# Reading a Helical Repeat Surface, One Mutation at a Time

The target surface covered here is built mostly from helices, with a short loop at one edge. Leucines and alanines give it a greasy middle, while arginines, aspartates and polar residues surround that middle. The target is a tetratricopeptide repeat protein from Microcoleaceae, and repeats of this family commonly serve as docking surfaces for other proteins. The binder is a small helical protein.

No binding was measured: every structure and every outcome below comes from a structure prediction model.

Target sequence: MFFPTDLLNIGFCQIEMRELESAMEIFVKLKTSRDEIGINSYSIDVGLAFLNSCVGAKKEAEDLAEKLYVDRENSQLVGTGYKLVFLAATYQNLGETEKALSLYRQAIARSDQNQYSTIKAKALNGIAALYREQGEFDQALLHLAEATQILDRSNKLNRAEACYQLALTEQ

Starting design: SKEEVKKEIKEEIKPIKEKFPDLSEDMKKLLKAFESIVSSDNFDDLDSSEKIILLFVLFNLFKIAEAKNGR

Predicted starting complex, target first:
Amino acid sequence: MFFPTDLLNIGFCQIEMRELESAMEIFVKLKTSRDEIGINSYSIDVGLAFLNSCVGAKKEAEDLAEKLYVDRENSQLVGTGYKLVFLAATYQNLGETEKALSLYRQAIARSDQNQYSTIKAKALNGIAALYREQGEFDQALLHLAEATQILDRSNKLNRAEACYQLALTEQ
Amino acid sequence: SKEEVKKEIKEEIKPIKEKFPDLSEDMKKLLKAFESIVSSDNFDDLDSSEKIILLFVLFNLFKIAEAKNGR
Repeated sequence: MFFPTDLLNIGFCQIEMRELESAMEIFVKLKTSRDEIGINSYSIDVGLAFLNSCVGAKKEAEDLAEKLYVDRENSQLVGTGYKLVFLAATYQNLGETEKALSLYRQAIARSDQNQYSTIKAKALNGIAALYREQGEFDQALLHLAEATQILDRSNKLNRAEACYQLALTEQ
Repeated sequence: SKEEVKKEIKEEIKPIKEKFPDLSEDMKKLLKAFESIVSSDNFDDLDSSEKIILLFVLFNLFKIAEAKNGR
């Protein structure tokens, strides 16, 4: 049985696990079939942009990232902030620090609004890396401390405030 | 597996302390927070994505320690 959204979810799971070659195969397949399967092209393009930036296909990553960046206010791209984190990471890999920082902060704002703590932790870690690369180590450590606190489930007050995070912890 | 990620995190913390004895107080506090998270029963409640993010945060901390020591 083949469901288009299942294949897309598998692709992003492969990215999360750093199985980049397998993830690339999935996203190339999705790209080739997109007109036949009706999948949201933002998700496919984001995955390809990020993967190309990771494997050194700089021109391909740049072209996809700029296309997505033009649409960065589109609700289908913004969503929960998940795609914005990967677009930001793409620009980070390409050396576009200001665009990356802006997109990470946009993703944090969406994650706070929807209480997606995992997305926020990813964005904070990305911002920390950007500050580290600039030599702003105190700022980098501040963002790493916040990301670590989000992932420290012994903090009962934070868990109460992030109530929908419970689906991630009670599974 | 949960045990494998837990061991990997512990194995990454030790080199940071050994290679960089002059860690700032903020870095020491962050390393203690990592040790607490890894040692707690709450670590087992984290999903695979959350555990991987912890590894990336720890890697980022290692890179900060390298940069501050001129390496």

In the starting model, binder helix 2 lies along target residues Leu141, Leu144 and Thr148. Binder helix 4 runs from Met17 past Asn125 and Arg132 to Phe137. Between them, Asn42, Leu46 and Glu50 sit near Arg153 in the target's loop. The starting design is the first running best.

## The Phe137 end and the Asp152 edge

What happens when Ala67, late in binder helix 4, undergoes the mutation Ala67 to Ile?

This design is a far poorer predicted binder, so the starting design stays the running best. Ala67 rests against target Phe137. With isoleucine the model finds no dependable placement for the binder, so there are no new contacts to read. The larger side chain may simply be too bulky here.

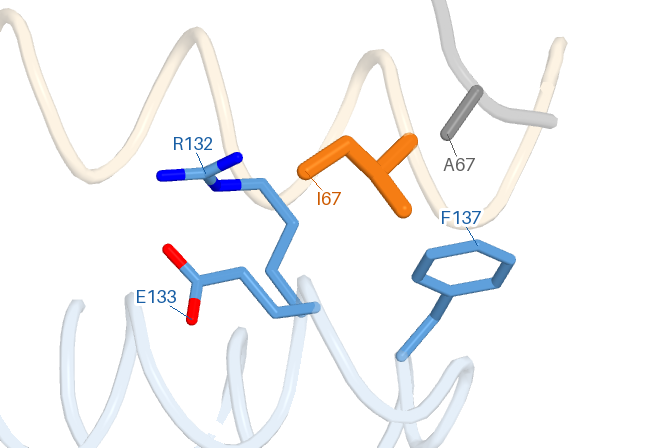
Close-up of Ala67 to Ile, laid onto the earlier design's pose, near target Arg132, Glu133 and Phe137; old side chain gray, new one orange, target residues blue. These views use one predicted model apiece and draw its polar contacts as dashes; the discussion ignores those that don't recur across predictions.

On helix 2, Ile37 sits at the Asp152 edge. What does Ile37 to Phe do?

It is predicted to destabilize the complex severely, and the running best is unchanged. Ile37 lies against target Asp152, but the phenylalanine version has no reliable predicted pose. Phenylalanine is larger and aromatic, yet nothing in the contacts shows why that should cost so much.

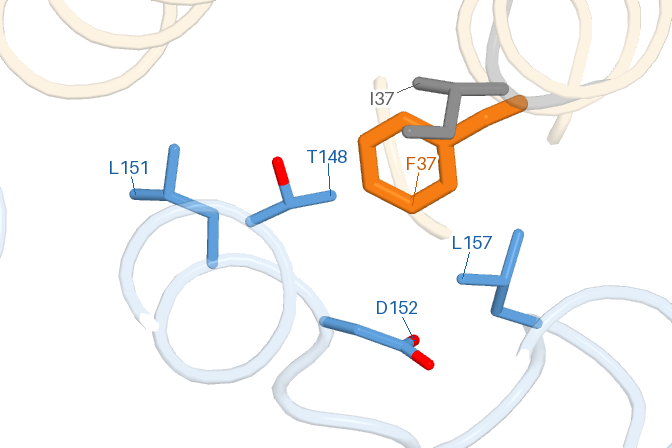
Close-up of Ile37 to Phe with target Thr148, Leu151, Asp152 and Leu157.

## Around Arg132, and back to Asp152

Asn60 sits midway along helix 4. How does Asn60 to Glu fare?

It is a better predicted binder and becomes the running best. Asn60 hydrogen-bonds to target Asn125 and Arg132 and touches Ala129 and Leu144. Glu60 keeps the Ala129 and Leu144 contacts, gives up the hydrogen bonds and forms a salt bridge with Arg132. A longer side chain that can engage Arg132 is a plausible reason for the gain, even though the binder's Lys63 now sits near that same positive charge.

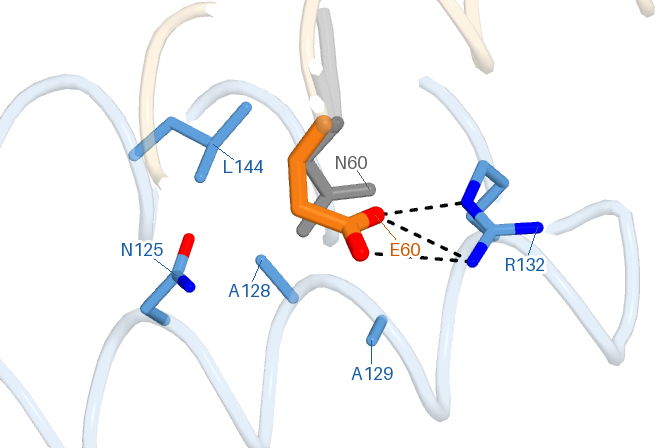
Close-up of Asn60 to Glu with target Asn125, Ala128, Ala129, Arg132 and Leu144.

With Glu60 in place, what does Ile37 to Ser do?

This design is a far poorer predicted binder, and the Glu60 design remains the running best. Ile37 again starts out against target Asp152, and the serine version gives no trustworthy pose. Serine is small and polar, so the loss of greasy bulk probably matters.

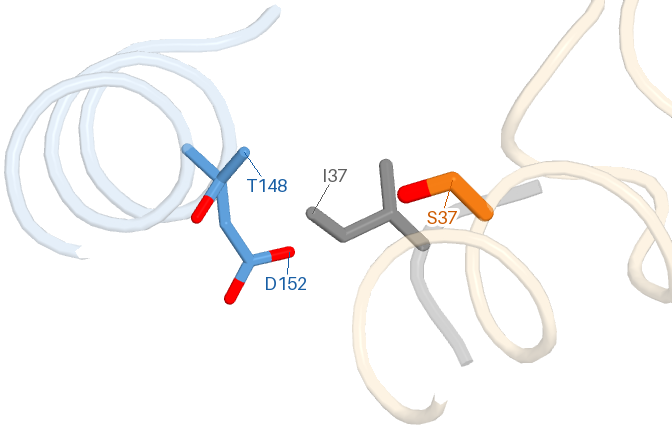
Close-up of Ile37 to Ser with target Thr148 and Asp152.

Is the charge at position 60 essential? Consider Glu60 to Gln.

The predicted binding is essentially unchanged, so Glu60 is kept. Gln60 loses the salt bridge but hydrogen-bonds to Asn125, Ala129 and Arg132, and it also lies against Ala128. Elsewhere, Glu50 loses its salt bridge with Arg153, while Ser49 gains a hydrogen bond to Glu16. Glutamine's similar length and its polarity may make up for the missing charge.

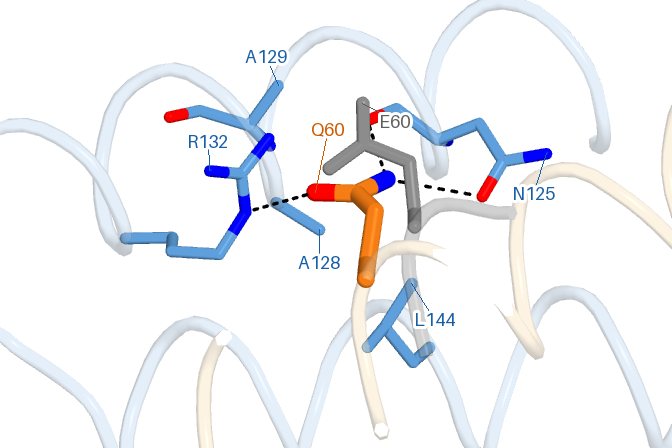
Close-up of Glu60 to Gln with target Asn125, Ala128, Ala129, Arg132 and Leu144.

## Combined changes across helices 2, 3 and 4

What if Met27 to Asp, Asn42 to Trp and Glu60 to Ile arrive together?

The combination is predicted to destabilize the complex drastically, and the running best stands. Met27 covers target Leu141, Asn42 meets Arg153 and Arg159, and Glu60 pairs with Arg132. The new version has no dependable pose. Asp27 would put a charge where a greasy side chain had been, which may hurt, but the three mutations cannot be separated.

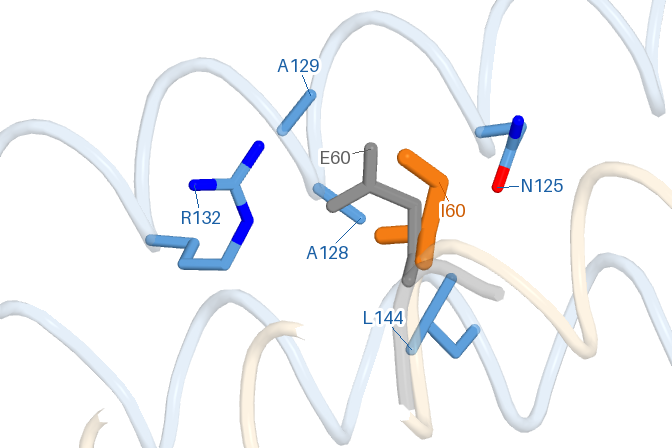
Close-up of Glu60 to Ile, laid onto the earlier design's pose, with target Asn125, Ala128, Ala129, Arg132 and Leu144.

And Leu30 to Pro, Asp45 to Leu and Ile64 to Leu?

Together they make a far poorer predicted binder, and none is carried forward. Leu30 had been seated on target Leu144 and Thr148, and Ile64 on Arg132, Phe137, Ala140 and Leu141, while Asp45 made only slight contact with Arg153 and Arg159. The model cannot place the changed binder reliably. Proline tends to disrupt helices, so Pro30 is a natural suspect, though an unproven one.

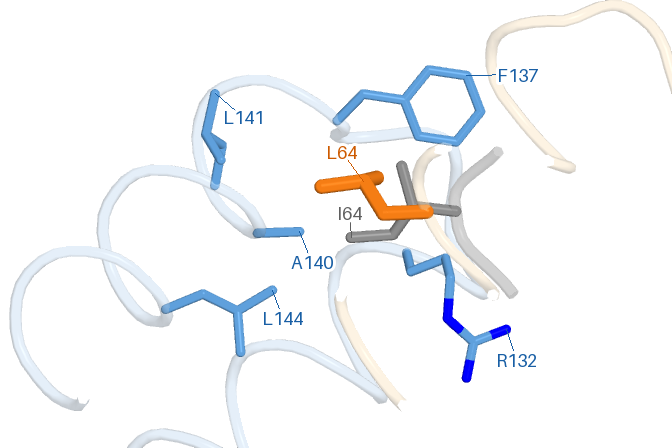
Close-up of Ile64 to Leu with target Arg132, Phe137, Ala140, Leu141 and Leu144.

Now take three mutations on helix 4: Phe56 to Leu, Glu60 to Asp and Ile64 to Gly. What becomes of the complex?

It is predicted to be destabilized by a wide margin, so the running best does not move. Phe56 touches target Arg18, Glu60 pairs with Arg132, and Ile64 fills the area around Phe137 and Leu141. No convincing pose replaces these contacts. Glycine has no side chain to cover that greasy area, a likely contributor, but the blame cannot be divided.

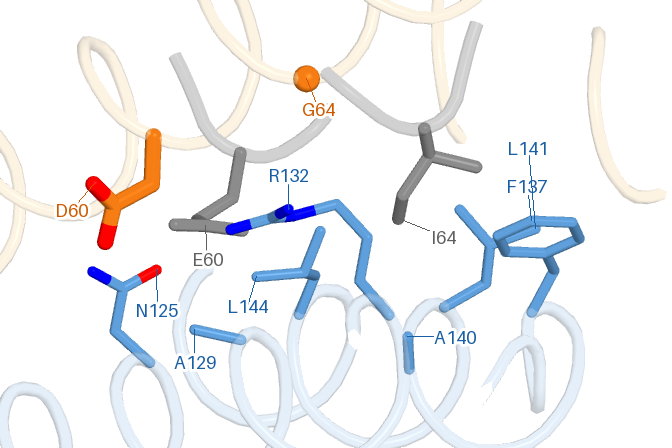
Close-up of Ile64 to Gly and Glu60 to Asp, laid onto the earlier design's pose, with target Asn125, Ala129, Arg132, Phe137, Ala140, Leu141 and Leu144.

Does more polarity help? This design has Leu30 to Tyr, Asn42 to Asp and Phe56 to Asp.

It is a poorer predicted binder, and the running best keeps its place. Tyr30 trades Leu30's contacts with Leu144 and Thr148 for a hydrogen bond to Thr148. Asp42 leaves Arg153 and Arg159 for Ser154, and Asp56 forms a salt bridge with Arg18. The binder also shifts on the target, and Ile37 loses Asp152. The lost greasy contact at position 30 may outweigh the polar gains, but the mutations were not tested apart.

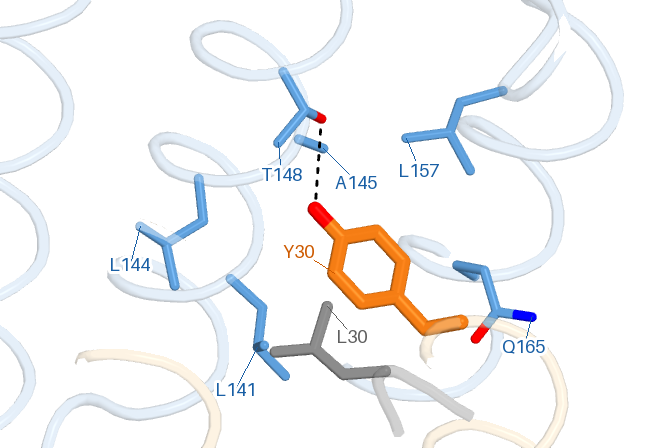
Close-up of Leu30 to Tyr with target Leu141, Leu144, Ala145, Thr148, Leu157 and Gln165.

## From Met17 to the Arg153 loop

Near the start of helix 4 is Ile52. What does Ile52 to Val change?

Almost nothing: the design is predicted to bind about as well, and Ile52 is retained. Isoleucine makes only light contact with target Glu16 and Met17, while valine settles against Met17. Both are greasy and similar in size, which probably explains the tolerance.

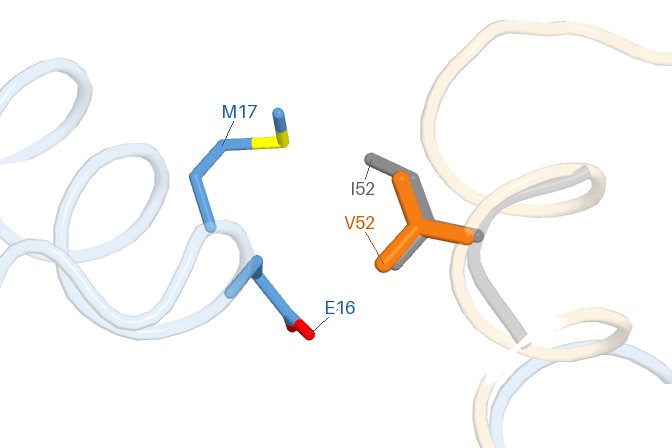
Close-up of Ile52 to Val with target Glu16 and Met17.

Next to the loop, what do Leu46 to Gly, Glu50 to Tyr and Leu54 to Ile do together?

They give a far poorer predicted binder, leaving the running best as it was. Gly46 loses Leu46's contact with Arg153. Tyr50 gives up Glu50's salt bridge with Arg153, hydrogen-bonds to the backbone of Leu151 and reaches Ser154 and Asn155. Ile54 still meets Leu151, as Leu54 did. Losing the negative charge opposite Arg153 may contribute, but no single mutation can be held responsible.

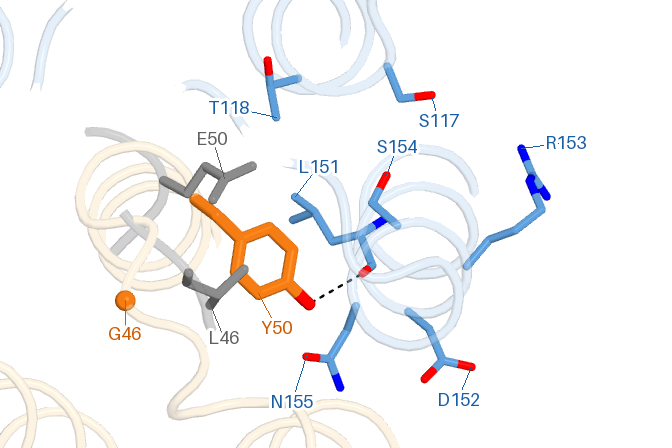
Close-up of Glu50 to Tyr and Leu46 to Gly with target Ser117, Thr118, Leu151, Asp152, Arg153, Ser154 and Asn155.

How about Ile53 to Leu, Phe56 to Glu and Lys68 to Ala?

This design is a better predicted binder and becomes the running best, carrying all three mutations alongside Glu60. Leu53 keeps Ala121, Lys122 and Leu151 but releases Thr118. Glu56 only grazes Arg18 and Asn125, and Ala68 still rests on Phe137. A negative side chain near Arg18 is chemically sensible, but the gain belongs to the set.

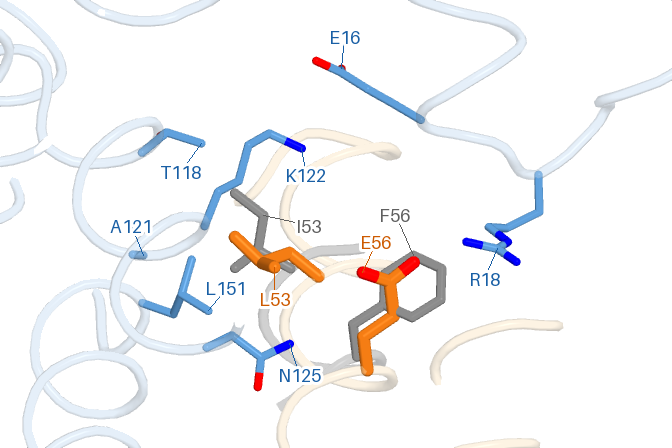
Close-up of Ile53 to Leu and Phe56 to Glu with target Glu16, Arg18, Thr118, Ala121, Lys122, Asn125 and Leu151.

## Helix 2 along Thr148 and Asp152

In this new background, what does Ile37 to Phe do?

It is a poorer predicted binder, though the drop is less severe than in the starting design, and Ile37 stays. Phe37 keeps Asp152 and adds Leu151, and Asn42 gains hydrogen bonds to Asp152. Meanwhile Leu30 loses Thr148 and Ile64 loses Leu144. Those losses may matter, but the contacts do not settle it.

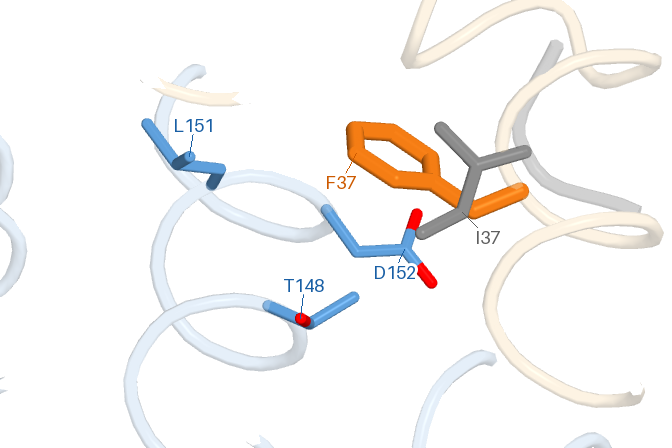
Close-up of Ile37 to Phe with target Thr148, Leu151 and Asp152.

One turn away is Phe34. What follows from Phe34 to Ile?

The mutation is predicted to stabilize the complex, and this design becomes the running best. Both side chains make only marginal contact with target Thr148. Elsewhere Glu50 gains Thr118 and Leu53 gains Asn125, while Glu60 eases off its packing with Arg132 and Ile64 loses Leu144. This mixed exchange does not explain the improvement.

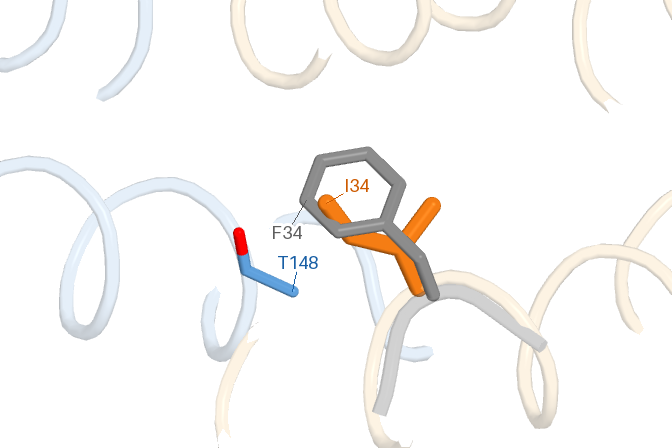
Close-up of Phe34 to Ile with target Thr148.

What if position 30 becomes charged, through Leu30 to Asp?

The result is a far poorer predicted binder, so Leu30 remains. Leucine covers Leu144 and Thr148, whereas Asp30 touches only Ala145. A charged side chain probably suits this greasy patch badly, and a new contact between the binder's Leu61 and Leu144 does not rescue it.

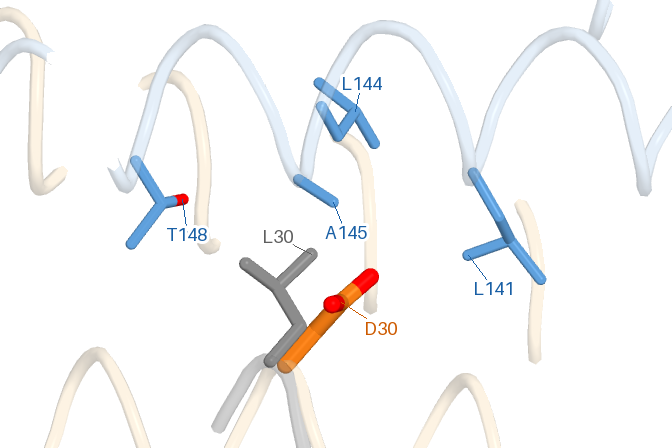
Close-up of Leu30 to Asp with target Leu141, Leu144, Ala145 and Thr148.

Can Ile37 to Phe be accommodated alongside Ile52 to Met and Val57 to Ala?

The trio is predicted to bind about as well as the running best, which is therefore kept. Phe37 exchanges Thr148 for Leu151 and holds on to Asp152. Met52 still meets Met17, and Ala57 makes weaker contact with Asn125 and Leu144. Asn42 and Leu46 both lose Arg153. Perhaps one change offsets another, but the contacts do not show which.

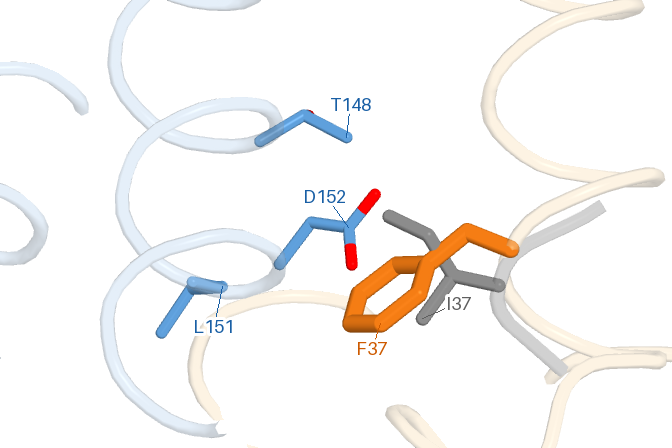
Close-up of Ile37 to Phe with target Thr148, Leu151 and Asp152.

## The complete interface

The best design overall is the one that gained Phe34 to Ile. It also carries Ile53 to Leu, Phe56 to Glu, Asn60 to Glu and Lys68 to Ala, and it is a far better predicted binder than the starting design.

Final design: SKEEVKKEIKEEIKPIKEKFPDLSEDMKKLLKAIESIVSSDNFDDLDSSEKILLLEVLFELFKIAEAANGR

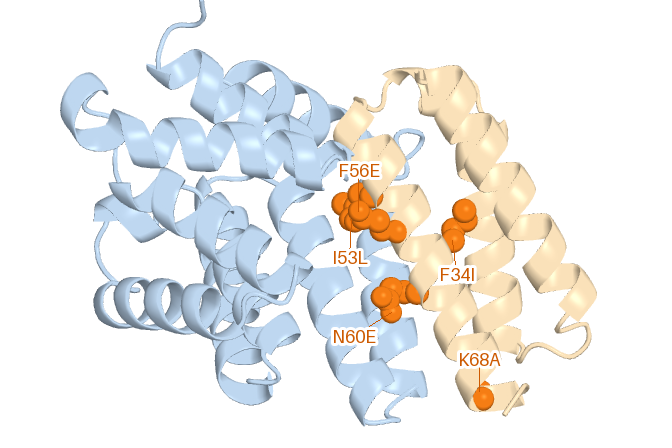
The whole final complex, target pale blue and binder pale orange, with side chains that differ from the start shown as orange spheres.

## What this target wants from a binder

The predictions favor greasy side chains on helix 2 facing the Leu141, Leu144 and Thr148 strip. Leucine suits position 30: aspartate alone is strongly disfavored, while tyrosine and proline appear only in losing combinations. Isoleucine is the safest choice at 37. Serine fares badly there, and phenylalanine ranges from very harmful to neutral depending on its companions. Isoleucine is preferred over phenylalanine at 34, for reasons the contacts leave open.

On helix 4, position 60 needs a long polar side chain near Arg132. Glutamate improves on asparagine, and glutamine does about as well as glutamate. Alanine at 67 is much preferred to isoleucine beside Phe137. Position 52 is forgiving of greasy replacements near Met17. Leu53, Glu56 and Ala68 are favored as a set, and in the final model Glu56 forms a salt bridge with Arg18.

Some advice must stay tentative. Keeping Ile64 near Phe137 and Leu141, and Leu46 and Glu50 near Arg153, looks prudent, but their replacements were tried only in company. Above all, the predictions caution against charge in the greasy strip and extra bulk beside Phe137.